# Mutations in a minibinder against a DUF4298 domain-containing protein

A helical tyrosine, with acidic residues close on either side, marks the binding site on this DUF4298 domain-containing protein. The starting design, a 94-residue minibinder, meets the site with two helices.

Target sequence: MKKDVIENEKRLNELTDLLNELNEVLDKLEAKTEDLNKLKEYYISEEYMNDVDISNETDEYDDIACGVLSEDLAYDLLGDSHQTSIRMLEIATKMIKEY

Starting binder: SREEKIRRYFEHIMRKIGRVARTAGENQDRALYRLRLAMEMLVILGKRGASEEQLRRVYQALLDVAEKAFPDDPEKLAEVRAEILRNYEAARAQ

The two are predicted to dock like this:
Amino acid sequence: MKKDVIENEKRLNELTDLLNELNEVLDKLEAKTEDLNKLKEYYISEEYMNDVDISNETDEYDDIACGVLSEDLAYDLLGDSHQTSIRMLEIATKMIKEY
Amino acid sequence: SREEKIRRYFEHIMRKIGRVARTAGENQDRALYRLRLAMEMLVILGKRGASEEQLRRVYQALLDVAEKAFPDDPEKLAEVRAEILRNYEAARAQ
Repeated sequence: MKKDVIENEKRLNELTDLLNELNEVLDKLEAKTEDLNKLKEYYISEEYMNDVDISNETDEYDDIACGVLSEDLAYDLLGDSHQTSIRMLEIATKMIKEY
Repeated sequence: SREEKIRRYFEHIMRKIGRVARTAGENQDRALYRLRLAMEMLVILGKRGASEEQLRRVYQALLDVAEKAFPDDPEKLAEVRAEILRNYEAARAQ
């Protein structure tokens, strides 16, 4: 049926575009996994606490962005990254099982 | 001082464990990840020479949160408790 061809051409185009966009983002994320681990290691380190002290007690870091020294920003990102990783596994499992 | 820096790190860990406790029943995967992060911090606390009392308080707080996070899964709770104990022992061995 011509209607079926039209509908499935639209599905093909939309899914192709979506997968291309996803793979571009996944490439970027894969390239940053080591950086994410390094951020975790910094946040849990004694160096983090020392840097918080320096930031609070001196003007040494007044000329740089110190959002990473906040109590919660890195902590929240690490938790959100873990949840996103779980979500990715769930979506991948669903896609595979529905075949 | 070194002892003051250790105490501040201990307090930081305890605040993070307190955050996990407040939401532990809502999302077990997030709670487990955050418990493991706190376990890594416990080992670091031990490496920095924290007192036996500070290590014990972190250990007990982790156990309390684990009970809140896994109220209906005794096998998972037992696994998590064993993991907490192993990290506590590692922290003390420093």

All structures and outcomes here come from computational prediction of the interface, not from measurement. Each mutant is built on and compared with the baseline, the best design so far. Mutated positions always belong to the binder.

## Phenylalanine in place of Arg34

Arg34, on helix 2, lies against target Tyr75 and forms a salt bridge with Asp76. Given phenylalanine here, the binder is predicted to bind better, and this mutant becomes the baseline. The ring keeps the Tyr75 contact and reaches target Leu78 and Gly79. Covering this nonpolar patch seems to be worth more than the lost charge pair.

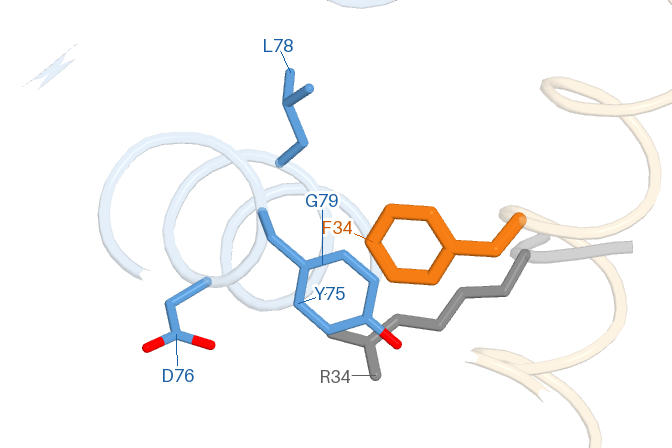
Phenylalanine in place of Arg34 beside target Tyr75, Asp76, Leu78 and Gly79, with the old side chain gray, the new one orange and target residues blue. These views use one predicted model apiece and draw its polar contacts as dashes; some don't hold up in repeat predictions, and the text doesn't count them.

## Aspartate in place of Glu40

Glu40, on helix 2, pairs with target Lys40 and touches Ile44, but sits near the like-charged Glu41. Predicted engagement is comparable, so the baseline stands. The shorter aspartate only grazes target Ile44; losing an attraction and a repulsion together may cancel out.

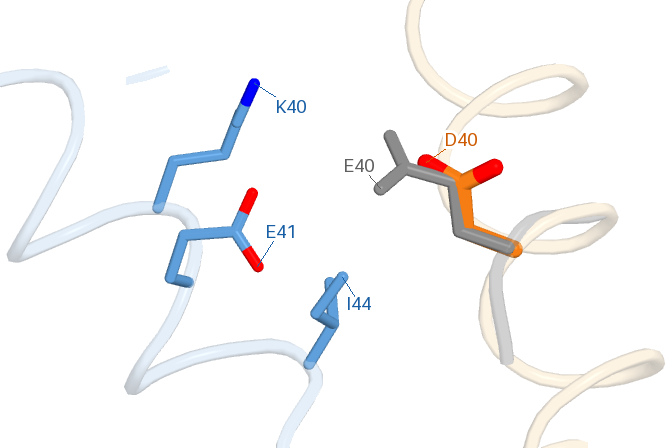
Aspartate in place of Glu40, with target Lys40, Glu41 and Ile44.

## Valine in place of Arg22

Arg22, on helix 1, forms a salt bridge with target Glu71. The valine mutant brings no predicted gain or loss and is set aside. Valine makes no lasting contact, and binder Arg19 loses its bridge to target Asp76, suggesting that these pairs contribute little.

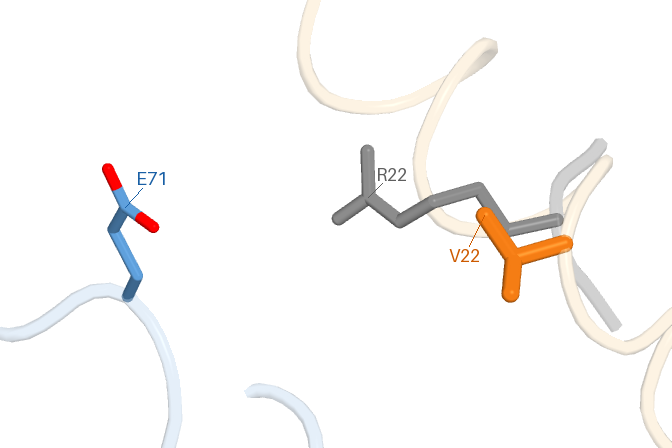
Valine in place of Arg22, with target Glu71.

## Leucine in place of Arg8, arginine in place of Leu37, valine in place of Ile44

On helix 1, Arg8 contacts target Met49 and Asp53. On helix 2, Leu37 rests on target Lys40 and Ile44, while the binder's own Ile44 only skims the surface. This mutant ranks far below the baseline for predicted binding and is discarded. No reliable docking emerges. Arginine at 37 would put positive charge against a lysine and a hydrophobic side chain, a plausible but unisolated cause.

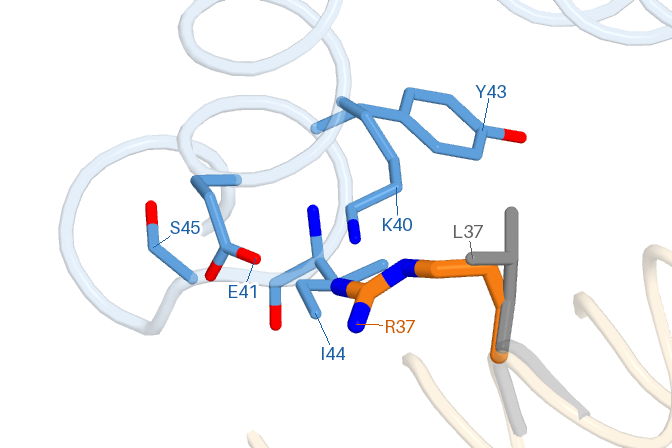
Arginine in place of Leu37, overlaid on the earlier pose, with target Lys40, Glu41, Tyr43, Ile44 and Ser45.

## Glutamate in place of Arg8

Arg8 lies on target Met49 and pairs with Asp53. The mutant is expected to associate as readily as the baseline, which is retained. Glutamate still touches Met49 despite facing Asp53 with a like charge, so charge here appears to matter little.

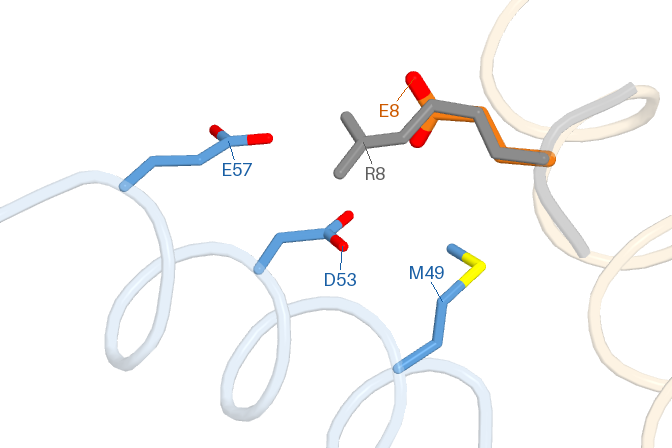
Glutamate in place of Arg8, with target Met49, Asp53 and Glu57.

## Methionine in place of Arg48

Arg48, on helix 2, both lies against and pairs with target Glu46. With methionine, the binder is predicted to bind better, and the mutation is carried forward. Methionine preserves the packing, while binder Arg2 takes over the salt bridge and Arg15 gains one with target Glu71. The benefit may come from this redistribution.

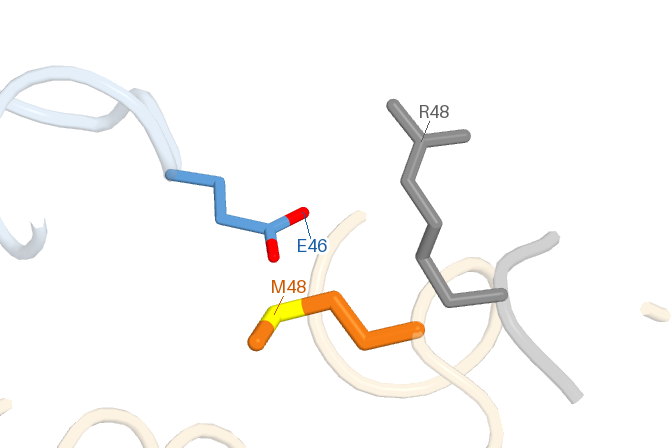
Methionine in place of Arg48, with target Glu46.

## Isoleucine in place of Met41

Met41, on helix 2, presses against target Ile44. Predicted engagement is greatly reduced, and methionine stays. Isoleucine touches the same residue, so the local contact does not explain the fall. Its branched shape may shift the helices, since binder Lys16 loses hold of target Glu71 and Asp72, although Arg19 gains contacts there.

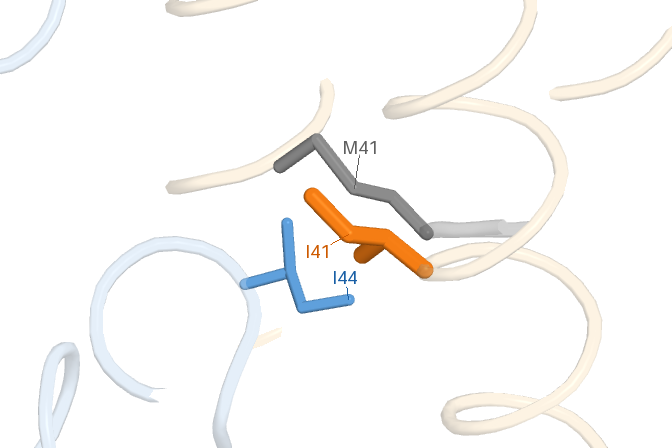
Isoleucine in place of Met41, with target Ile44.

## Lysine in place of Arg15

Arg15, on helix 1, pairs with target Glu71. The lysine mutant is predicted to bind worse and is dropped. The salt bridge survives, but binder Lys16 loses its bridge to target Asp72, and binder Leu37 leaves target Tyr75. Arginine's broader charged group may hold this region in a better arrangement.

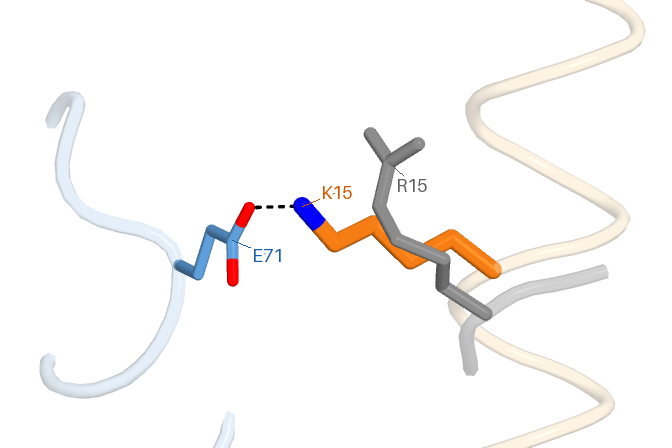
Lysine in place of Arg15, with target Glu71.

## Histidine in place of Tyr9, tryptophan in place of Arg19, leucine in place of Ile44

On helix 1, Tyr9 hydrogen-bonds to the backbone of target Ile44 and contacts that residue and Met49. Arg19 pairs with target Asp72 and Asp76 while lying on Tyr75. Binder Ile44 touches target Ile44. Against the baseline, the mutant ranks far lower for predicted binding and is not kept.

Histidine retains only the Met49 contact, tryptophan covers target Glu71, Asp72 and Tyr75 without salt bridges, and leucine moves to target Glu46. The lost polar contacts probably matter, but the mutations cannot be judged separately.

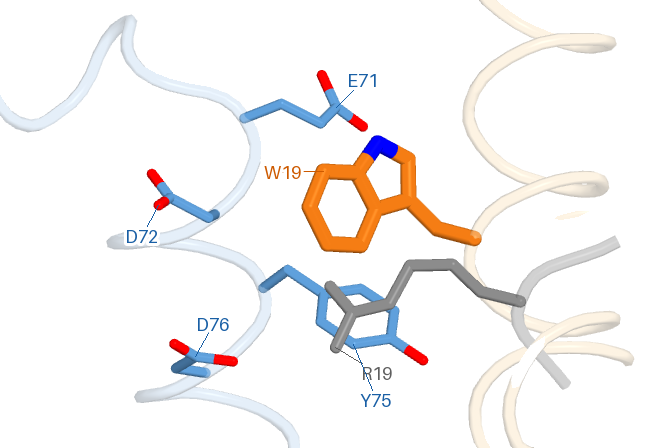
Tryptophan in place of Arg19, with target Glu71, Asp72, Tyr75 and Asp76.

## Arginine in place of Glu4, phenylalanine in place of His12, leucine in place of Lys16

These positions all lie on helix 1. Glu4 has no stable partner, and His12 touches target Tyr43 and Met49. Lys16 hydrogen-bonds to target Tyr43 and the Glu71 backbone, pairs with Asp72 and lies on Tyr75. The mutant is expected to associate more readily and becomes the baseline.

Arg4 pairs with target Asp53 and Glu57, Phe12 nestles among target Tyr43, Tyr48, Met49 and Glu71, and Leu16 contacts target Tyr43 and Tyr75. Better hydrophobic burial and charge matching could both contribute, so the credit belongs to the set.

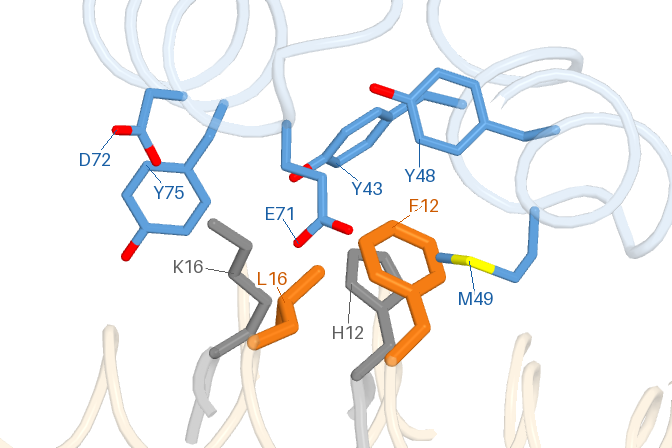
Phenylalanine in place of His12 and leucine in place of Lys16, with target Tyr43, Tyr48, Met49, Glu71, Asp72 and Tyr75.

## Isoleucine in place of Leu35

Leu35, on helix 2, makes no steady target contact. With isoleucine, the binder is predicted to bind no differently, and leucine stays. The new side chain also lies off the interface, which probably explains the tolerance.

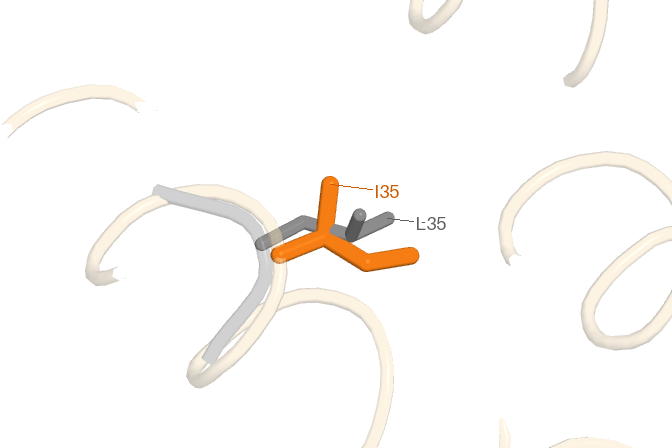
Isoleucine in place of Leu35, with no target residue near enough to show.

## Tyrosine in place of Phe12, tryptophan in place of Val20, leucine in place of Tyr33

Phe12 sits among target Tyr43, Tyr48, Met49 and Glu71, and Val20, also on helix 1, brushes target Tyr75. Tyr33, on helix 2, rests on target Leu78 and His82. Predicted engagement falls sharply, leaving the baseline unchanged. The model finds no convincing pose. A buried hydroxyl, crowding by tryptophan or the missing ring at 33 could each be responsible.

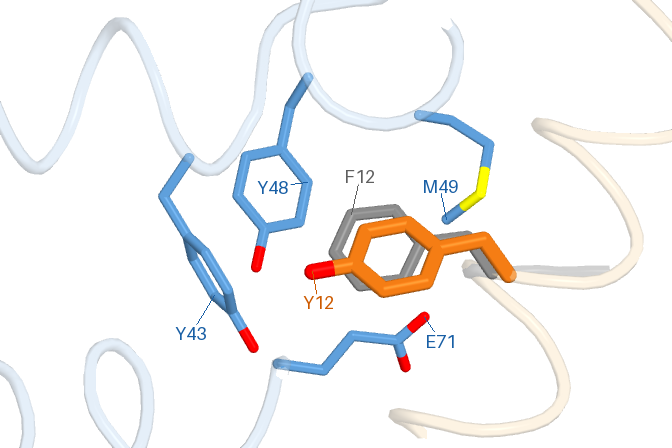
Tyrosine in place of Phe12, overlaid on the earlier pose, with target Tyr43, Tyr48, Met49 and Glu71.

## Valine in place of Arg30

Arg30, on helix 2, pairs with target Asp80 and hydrogen-bonds to the backbone of Gly79, while its own backbone bonds to Gln83. The valine mutant is dropped, with far worse predicted binding. It has no dependable binding pose. Short, uncharged valine cannot reproduce the side-chain bonds, which suggests that Arg30 anchors this end of the interface.

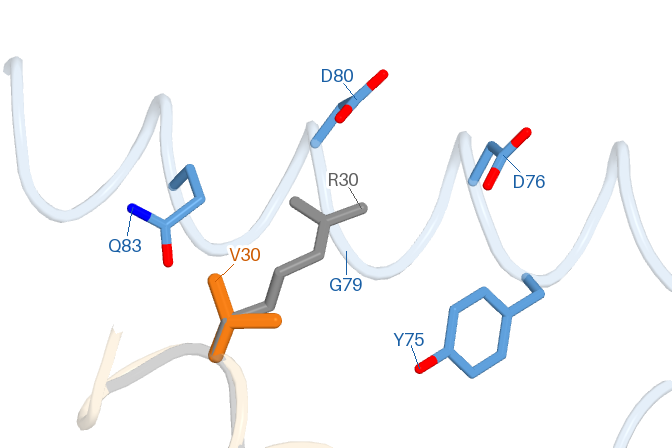
Valine in place of Arg30, overlaid on the earlier pose, with target Tyr75, Asp76, Gly79, Asp80 and Gln83.

## Threonine in place of Ile6, arginine in place of Phe12, phenylalanine in place of Leu16

On helix 1, Ile6 has no regular target partner, Phe12 occupies the patch around target Tyr48 and Met49, and Leu16 touches target Tyr43 and Tyr75. The mutant ranks below the baseline for predicted binding and is set aside.

Thr6 stays clear of the target, and Phe16 keeps both tyrosine contacts. Arg12 bonds to the backbone of target Tyr43 and touches Tyr48, but gives up Met49 and Glu71. Binder Arg2 and Arg4 also lose their salt bridges. Poorer packing at 12 is a plausible cause, though it is not tested alone.

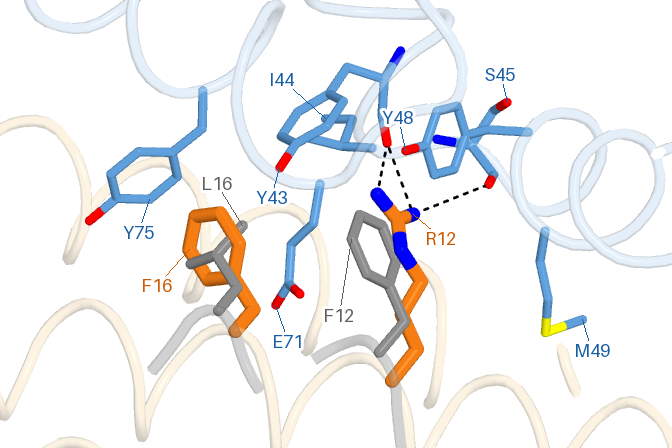
Arginine in place of Phe12 and phenylalanine in place of Leu16, with target residues including Tyr43, Tyr48, Met49 and Tyr75.

## Glutamate in place of Leu37, isoleucine in place of Met41, lysine in place of Met48

Along helix 2, Leu37 contacts target Lys40 and Ile44, Met41 contacts target Ile44, and Met48 contacts target Glu46. The mutant is expected to associate far less readily and is discarded. Its placement on the target is uncertain. Isoleucine at 41 is already costly alone in an earlier baseline, and a charge at 37 may further disturb the hydrophobic contact.

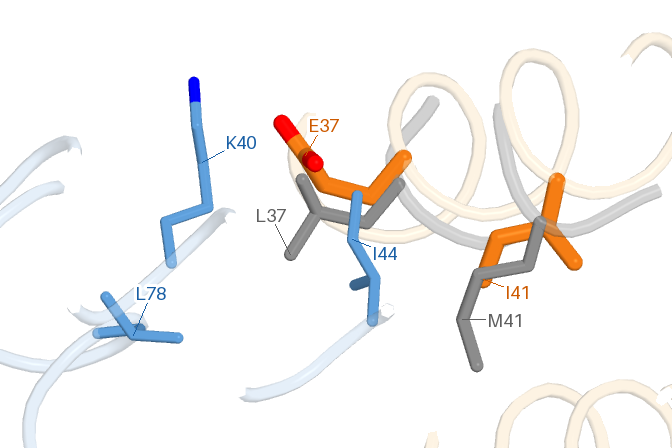
Glutamate in place of Leu37 and isoleucine in place of Met41, with target Lys40, Ile44 and Leu78.

## Lysine in place of Gly25

Gly25, on helix 1, has no persistent target contact. Given lysine, the binder is expected to bind about as well, so the baseline stands. Lysine finds no partner either, presumably leaving its charge in solvent.

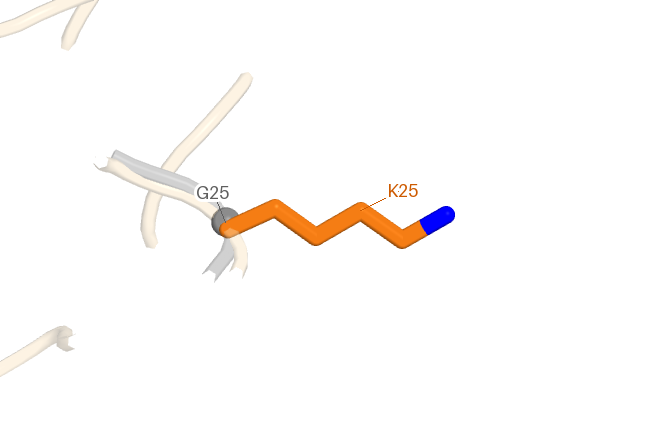
Lysine in place of Gly25, with no target residue near enough to show.

## The final design and what the target favors

The best design carries Arg4, Phe12, Leu16, Phe34 and Met48. Its predicted binding is far better than that of the start, and its interface is modelled with confidence.

Final binder: SRERKIRRYFEFIMRLIGRVARTAGENQDRALYFLRLAMEMLVILGKMGASEEQLRRVYQALLDVAEKAFPDDPEKLAEVRAEILRNYEAARAQ

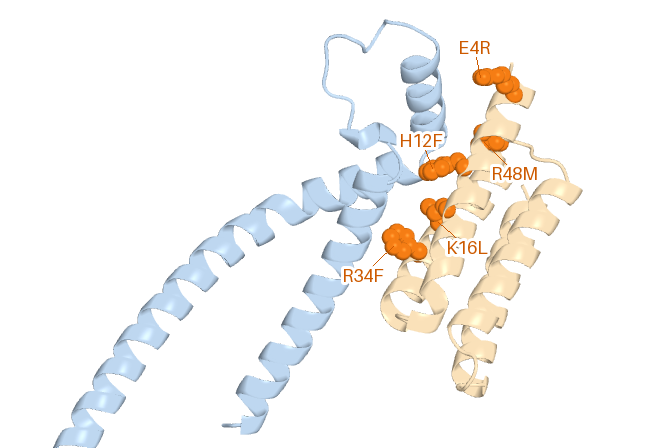
The final complex, with the target pale blue, the binder pale orange and side chains that differ from the start as orange spheres.

The predictions favor nonpolar side chains over the target's tyrosines and their hydrophobic neighbors. Binder Phe34 covers target Tyr75, Leu78 and Gly79. Binder Phe12 and Leu16, favored together with Arg4, cover the surface around target Tyr43. Methionine is preferred to isoleucine at binder position 41, against target Ile44, and to arginine at 48. Binder Tyr9, Tyr33 and Leu37 also look worth keeping, although they change only in combinations.

Among charged binder residues, the predictions most clearly favor arginine at 30, facing target Asp80, and at 15, facing target Glu71, with weaker evidence for Arg19. The substitutions tried singly at binder positions 8, 22, 25, 35 and 40 make little difference. The changes to avoid are valine at 30, isoleucine at 41, lysine at 15 and, more tentatively, charged side chains at 12 or 37.